Interviewer: The target is a tail protein from Gallibacterium, possibly just one domain of it: MTKVKTDNQKTVTLTTKIKRGENTITDIVINKPNVFALKGLKLVDVLNVDVDAITKLLPRVTSPALTEMEIKSLDIVDFTELATSVITFFIKPDQLETA

The binder is an antibody Fv, starting from: VH: EVQLQQSGPELVKPGASVKMSCKASGYDFTMWIMHWVKQKPGQGLEWIGYILAYEDSIKYNEKFKGKATLTSDKSSSTAYMELSSLTSEDSAVYYCARGPPFAYWGQGTLVTVSA VL: DIVMTQSPATLSVTPGDRVSLSCRASQSISFLLHWYRQKSHESPRLLIKYISKSASGIPSRFSGSGSGSDFTLSINSVEPEDVGVYYCQNTYNGPVTFGSGTKLEIK

This is the structural model for those sequences.
């Protein structure tokens, strides 16, 4: 059985573009969180998709790094997609050790 | 493959305690929240509480404080629930589930409290 | 605690019917609303997460919609295997709460 390789990154395409001056941001790369990404946060709040916790986490793991103000202004569909996408990095790859 | 294997059925007397287990496999047990849910025969689902081993976060539905005690053992990837001072109202199937969302459920543990 | 109210309590349908199951929260729960189906003698199965996202392996005839405090699970063409009890679930800020369930039966 071939195991699907787990990526360290996931790209989310926003439905509502973010403007920074003359530039627009459409695609957000979410990088796999490390221990420093959780500093000052409770994992339980992140896993429960607590809005305040996610708003503090996303700037630490997005490329380009989103600001808290930009995150607070996101369309709910885009916020949901970013939040659920970052949480997927806590899922272990399917184990190749068969029962 | 994520699996939650619960301990077998329990027939117990009123006033006793019972401790059931939920053994997790196929994922990092410490990094995900384990919930417990009660379902009396022919009735709906009632949330009991959760435990997250990574940081020892535990939360109870107020209705079950003093009734249920949640613990875990990281080395065996097992969550436990103990029910104390059993009455006939505690007769139910008890599920463990990983979430949110609750995408993975154990098979349930039937507890029957009978004099 | 946030009370989740489901209606109808029982829904009797013919295969092929389009049906809608209602779930109302006693206050806004944002997007933290999930749907489950429980068949007789089985554990619940996740159908829809976060209002409208399909869970893995769920047929496309199932869809979710709503916002804030009013939510709907739709089945666009009911099949005989859809018999069971459907629960909505709130995971917003506090105790997890389930609706009382809607029983789906085939006539």
């Amino acid at each position: 059985m071939t195991k699907v390789k787990t990526d360290n990154q996931k790209t989310v395409t926003l439905t509502t573009k973010i403007k920074r001056g003359e530039n627009t941001i459409t695609d957000i790369v979410i990088n796999k969180p490390n221990v420093f990404a959780l500093k000052g946060l409770k994992l339980v709040d992140v896993l429960n998709v607590d809005v305040d916790a996610i708003t503090k986490l996303l700037p630490r793991v997005t490329s380009p790094a989103l600001t808290e103000m930009e995150i607070k202004s996101l369309d709910i569909v885009d916020f949901t997609e970013l939040a659920t996408s970052v949480i997927t990095f806590f899922i272990k790859p399917d184990q190749l050790e068969t029962a | 493959e994520v699996q939650l294997q619960q301990s077998g059925p329990e027939l117990v007397k009123p006033g006793a305690s019972v401790k059931m287990s939920c053994k997790a496999s196929g994922y990092d047990f410490t990094m995900w929240i384990m919930h417990w849910v009660k379902q009396k025969p022919g009735q709906g689902l009632e949330w009991i509480g959760y435990i997250l081993a990574y940081e020892d976060s535990i939360k109870y539905n107020e209705k079950f404080k003093g009734k249920a005690t949640l613990t875990s053992d990281k080395s065996s990837s097992t969550a436990y629930m103990e029910l104390s001072s059993l009455t006939s109202e505690d007769s139910a199937v008890y599920y463990c589930a990983r979430g949110p969302p609750f995408a993975y459920w154990g098979q349930g543990t039937l507890v029957t409290v009978s004099a | 605690d946030i009370v989740m109210t489901q209606s109808p309590a029982t829904l009797s349908v013919t295969p092929g019917d389009r049906v809608s199951l209602s779930c109302r929260a006693s206050q806004s729960i944002s997007f933290l609303l999930h749907w489950y189906r429980q068949k007789s003698h089985e554990s619940p199965r996740l159908l829809i997460k976060y209002i409208s996202k399909s869970a893995s392996g769920i047929p496309s005839r199932f869809s979710g919609s709503g916002s804030g405090s009013d939510f709907t699970l739709s089945i666009n063409s009911v099949e005989p295997e859809d018999v069971g009890v459907y629960y909505c679930q709130n995971t917003y800020n506090g105790p997890v709460t389930f609706g009382s369930g809607t029983k789906l039966e085939i006539k």

Where do they meet?

Designer: On a largely helical, hydrophobic surface. VH covers target Leu43, Val44 and Leu47, reaching Phe90 and Ile91. VL covers target Val49, Ile76, Phe79 and Thr80, and VL Lys53 forms a salt bridge with target Glu81. Every structure and outcome here is computed, and none is measured. Numbering is sequential along each chain, and residues without a VH or VL label are the target's.

Interviewer: VH Glu55, in CDR-H2, rests against Lys42 and Leu43 and hydrogen-bonds to the backbone of Leu43 and Val44. Would VH E55Q help or hurt the interaction?

Designer: It is predicted to hurt badly, leaving no reliable binding pose. Glutamate probably caps the exposed backbone NH groups where a target helix begins. Glutamine is similar in size but lacks the charge and one accepting oxygen.

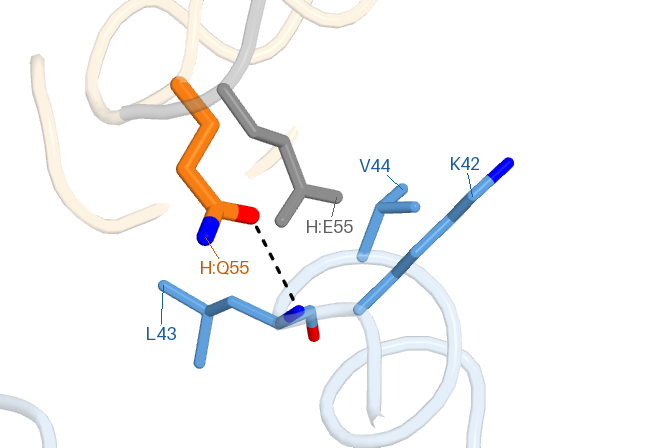
VH E55Q beside Lys42, Leu43 and Val44, with the old side chain gray, the new one orange and the target blue. Only one of the repeated predictions is pictured each time, with dashes for its possible hydrogen bonds; only those that persist from model to model count as bonds in the text.

Interviewer: VL Leu32, in CDR-L1, touches Val49. Does VL L32H improve or worsen binding?

Designer: It improves predicted binding, and this mutant becomes the current lead. Histidine still lies against Val49. A flat, partly polar ring may suit that loop, though the contacts alone don't explain the gain.

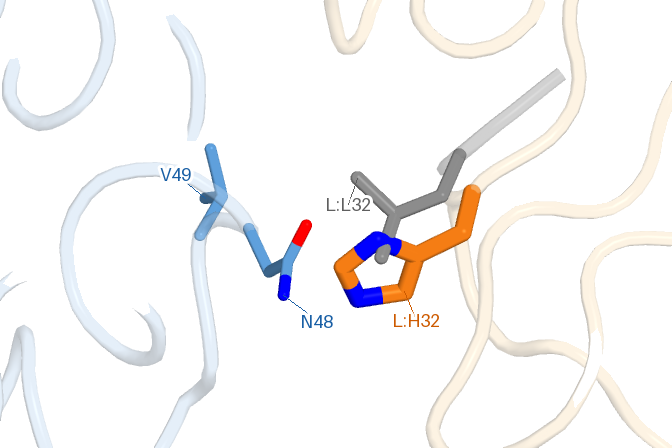
VL L32H with target Asn48 and Val49.

Interviewer: VH Ile33 in CDR-H1 and VH Leu52 in CDR-H2 both contact Val44 and Leu47, and the leucine also meets Leu43. Does VH I33L+L52N outperform the current lead?

Designer: No, it is predicted to fall far short, with no dependable pose. Asparagine puts a polar amide against a greasy patch, and leucine branches differently from isoleucine. Either could spoil the fit.

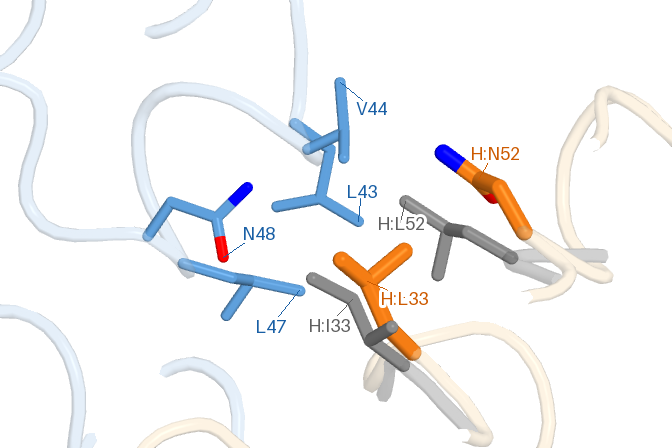
VH I33L+L52N, overlaid on the earlier pose, with Leu43, Val44, Leu47 and Asn48.

Interviewer: Take VH Leu52 on that same patch and VH Glu55 with its backbone bonds. What would you anticipate from VH L52F+E55S?

Designer: A steep predicted decline, and the pose is uncertain. Serine is uncharged and probably too short to reach the backbone. The phenylalanine's share can't be separated out in this mutant.

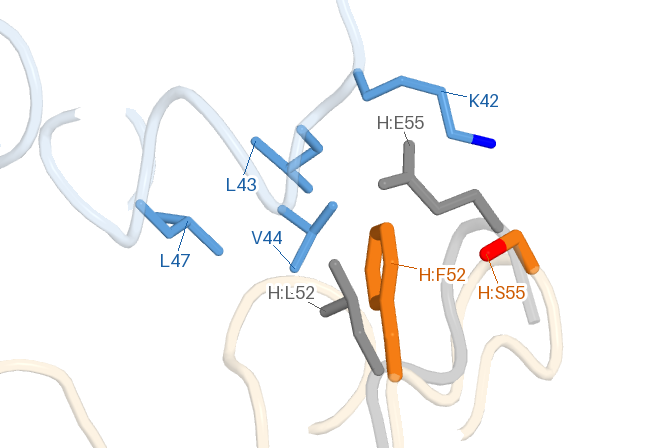
VH L52F+E55S, overlaid on the earlier pose, with Lys42, Leu43, Val44 and Leu47.

Interviewer: VL Tyr50, in CDR-L2, lies against Val49 and Thr84, while VL Asn93, in CDR-L3, only grazes Asp50. Would VL Y50N+N93R help or hurt?

Designer: The prediction is that it hurts. The arginine makes salt bridges with Asp50 and Asp52, but the new asparagine merely brushes Thr80. Losing the ring's broad contact seems to cost more than those charge pairs return, although neither change is seen alone.

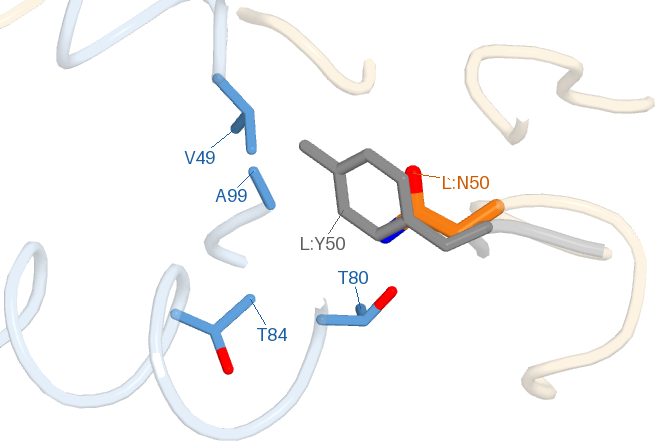
VL Y50N with target Val49, Thr80, Thr84 and Ala99.

Interviewer: VL Phe31, in CDR-L1, nestles among Val49, Val51, Ile76, Phe79 and Thr80, and VH Glu55 still holds the backbone. Does VH E55L + VL F31L improve or worsen binding?

Designer: It greatly worsens predicted binding, and no convincing pose emerges. At VH 55, leucine's side chain cannot hydrogen-bond, and at VL 31 it may underfill the hydrophobic hollow. Losing the glutamate could be enough by itself.

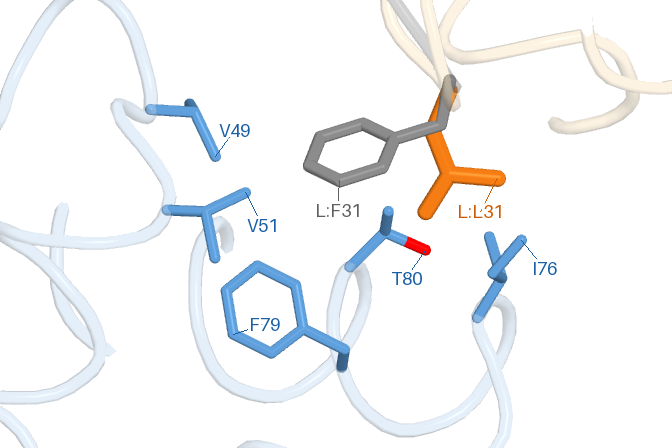
VL F31L, overlaid on the earlier pose, with Val49, Val51, Ile76, Phe79 and Thr80.

Interviewer: Back to VH Leu52, against Leu43, Val44 and Leu47. Does VH L52F alone beat the current lead?

Designer: No, it is predicted to underperform. The ring touches the same residues, but contacts shift elsewhere. VH Tyr27 and VH Trp32 pick up Gln95, and VL His32 trades its packing on Val49 for a hydrogen bond to that residue's backbone. I infer that the extra bulk nudges the antibody into a poorer fit.

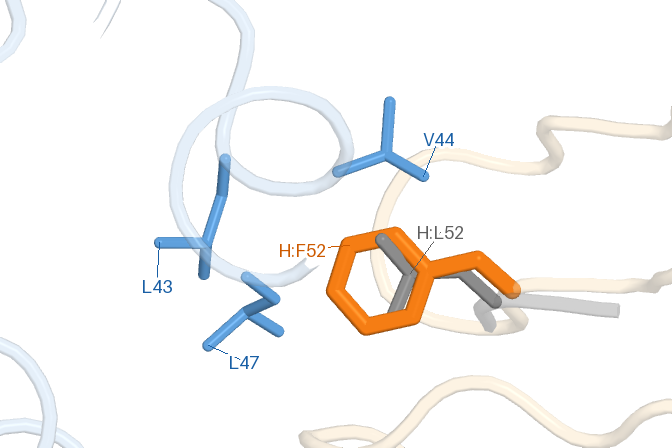
VH L52F with target Leu43, Val44 and Leu47.

Interviewer: VH Tyr54, in CDR-H2, leans on Leu43. What would you expect from VH Y54V?

Designer: Essentially no change in predicted binding, so the current lead stays. Valine hardly reaches Leu43, which suggests the tyrosine's contact contributes little.

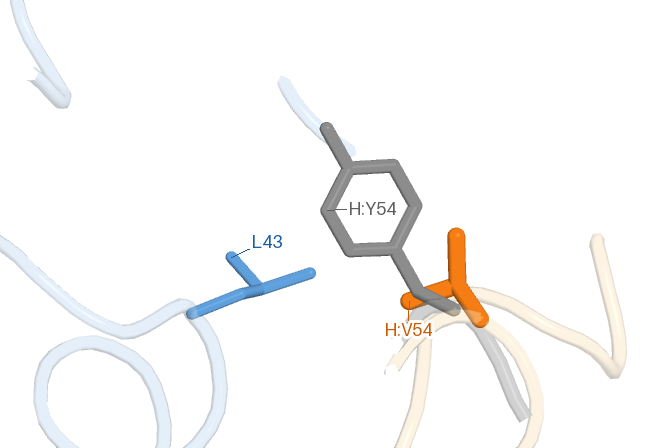
VH Y54V beside target Leu43.

Interviewer: VH Pro100, in CDR-H3, sits against Leu47 and Asn48. Would VH P100V help or hurt?

Designer: It hurts, according to the prediction. Valine keeps only glancing contact with both. Proline's ring restricts the backbone and may hold the loop snugly against the target.

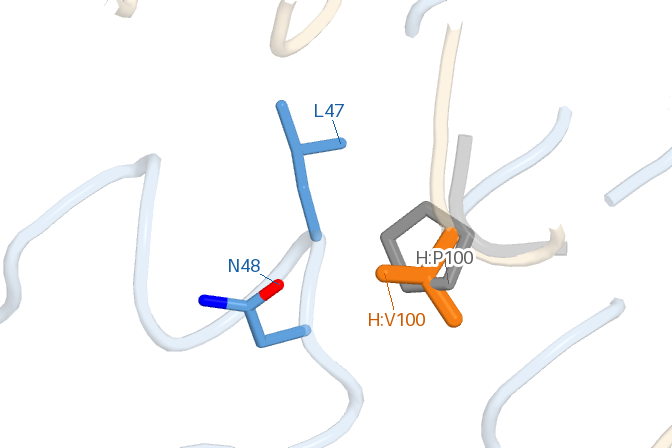
VH P100V with target Leu47 and Asn48.

Interviewer: In CDR-H2, VH Tyr50 contacts Val44 and VH Tyr54 contacts Leu43. Does VH Y50E+Y54R improve or worsen things?

Designer: Predicted binding worsens sharply, with no trustworthy pose. Both changes put charges beside hydrophobic side chains, where shedding water is probably costly. Position 54 accepts valine, but that doesn't tell us it accepts arginine, so either could be responsible.

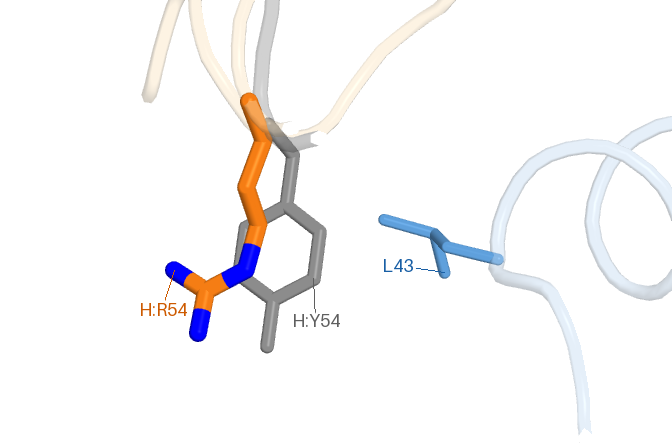
VH Y54R, overlaid on the earlier pose, beside Leu43.

Interviewer: VH Asp28, in CDR-H1, touches Lys92, and VH Glu55 bonds to Leu43 and Val44. Does VH D28P+E55G outperform the current lead?

Designer: No, it is predicted to do far worse, and the pose is again unresolved. Glycine leaves no side chain to cap the helix, as the glutamate appears to do. Proline removes a charge near Lys92 and may bend its loop, but its own effect is unknown.

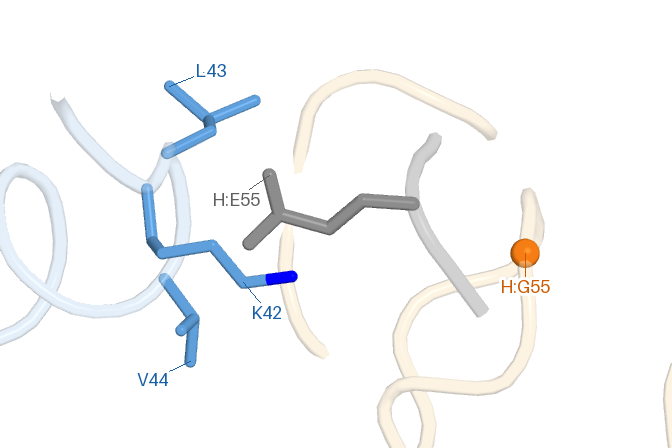
VH E55G, overlaid on the earlier pose, with Lys42, Leu43 and Val44.

Interviewer: VH Leu52 meets Leu43, Val44 and Leu47, and VL His32 meets Val49. What do you anticipate from VH L52Y + VL H32L?

Designer: A large predicted decline. Both new residues keep those partners, but VH Met31 loses Leu43 and VL Phe31 loses Val51. Tyrosine may crowd the patch, as phenylalanine seems to, while the VL change undoes an earlier gain.

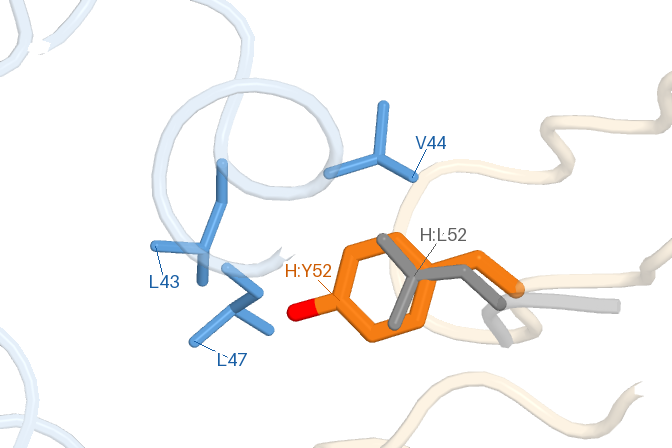
VH L52Y with target Leu43, Val44 and Leu47.

Interviewer: Neither VH Gly26 in CDR-H1 nor VL Ser30 in CDR-L1 has steady contact with the target. Would VH G26T + VL S30E help or hurt?

Designer: It is predicted to help, and both changes join VL L32H in the current lead. The threonine makes no lasting contact, the glutamate just skims Val51, and VH Ser57 loses its contact with Val44. That doesn't explain the gain, and an effect on loop shape is only a guess.

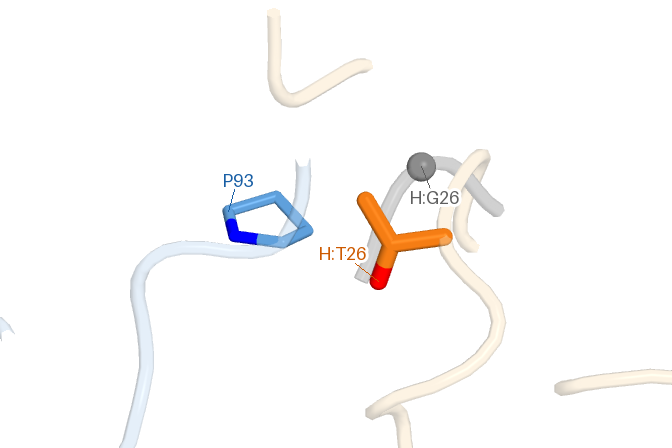
VH G26T with target Pro93.

Interviewer: VH Met31, in CDR-H1, contacts Leu43 and Phe90, and VH Tyr54 contacts Leu43. Does VH M31F+Y54F improve or worsen binding?

Designer: It improves predicted binding, so the current lead takes both changes. Both rings rest on Leu43, although position 31 gives up Phe90. Stiffer, wholly nonpolar side chains may cover that leucine better, but neither change can claim the credit alone.

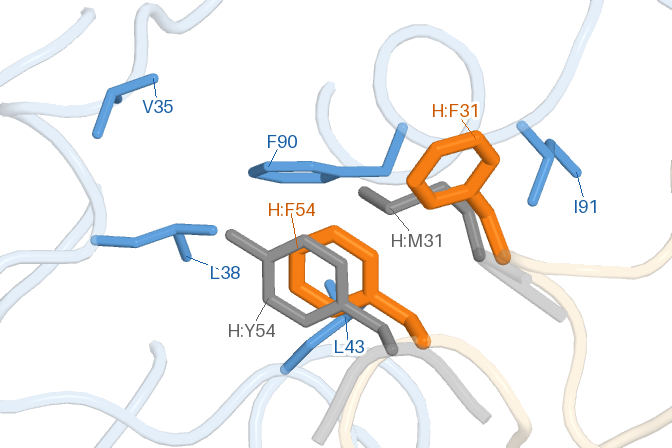
VH M31F+Y54F with target Val35, Leu38, Leu43, Phe90 and Ile91.

Interviewer: VH Leu52 still touches Leu43, Val44 and Leu47, and VH Phe54 touches Leu43. Does VH L52F+F54Y outperform the current lead?

Designer: No, the prediction puts it behind. Both residues keep the same partners. The result agrees with the earlier cost of phenylalanine at VH 52, and the restored hydroxyl at VH 54 may or may not add to it.

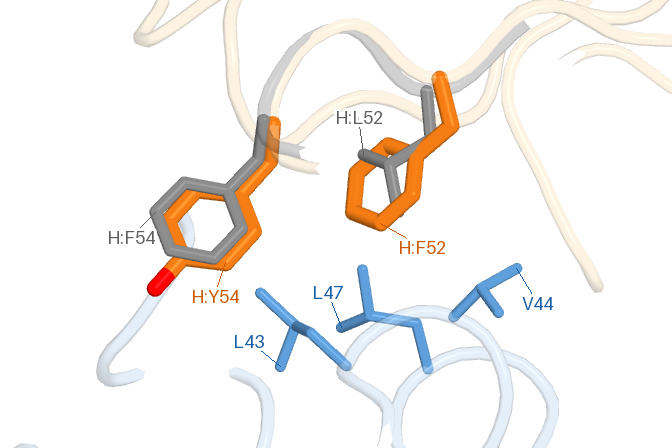
VH L52F+F54Y with target Leu43, Val44 and Leu47.

Interviewer: Which design comes out best overall?

Designer: The one with VH G26T+M31F+Y54F and VL S30E+L32H. It has a confidently modelled interface and is predicted to bind far better than the starting antibody. Its sequence is: VH: EVQLQQSGPELVKPGASVKMSCKASTYDFTFWIMHWVKQKPGQGLEWIGYILAFEDSIKYNEKFKGKATLTSDKSSSTAYMELSSLTSEDSAVYYCARGPPFAYWGQGTLVTVSA VL: DIVMTQSPATLSVTPGDRVSLSCRASQSIEFHLHWYRQKSHESPRLLIKYISKSASGIPSRFSGSGSGSDFTLSINSVEPEDVGVYYCQNTYNGPVTFGSGTKLEIK

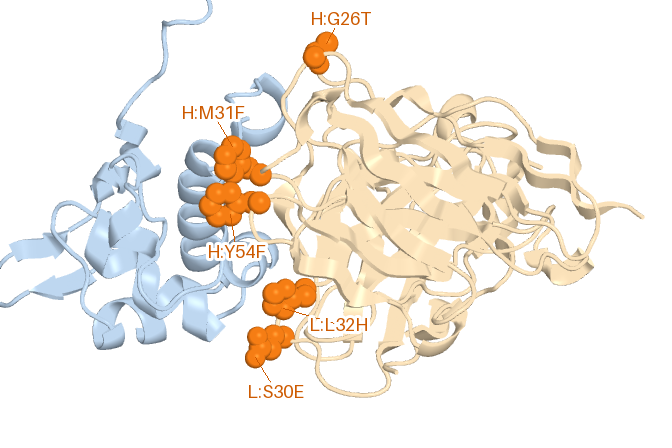
The final complex, with the target pale blue, the binder pale orange and side chains that differ from the start as orange spheres.

Interviewer: So what does this target want from a binder?

Designer: The predictions favor hydrophobic cover with a precise polar anchor. That anchor is glutamate at VH 55, bonding to the backbone of Leu43 and Val44. Every mutant lacking it loses a reliable pose, even with glutamine.

Around Leu43, Val44 and Leu47, they favor leucine at VH 52, with VH Ile33 and VH Tyr50 retained and phenylalanines at VH 31 and 54 as a pair. Proline suits VH 100, beside Asn48. Around Val49, they favor histidine at VL 32 and keeping the rings of VL Phe31 and VL Tyr50, though those rings are only changed in combinations. VH Trp32 on Ile91 and VL Lys53 on Glu81 persist but are untested, and the benefit of VH Thr26 with VL Glu30 remains unexplained.

They argue against aromatic bulk at VH 52, polar or charged groups on the hydrophobic patch, and giving up broad ring contact in exchange for salt bridges at the edge.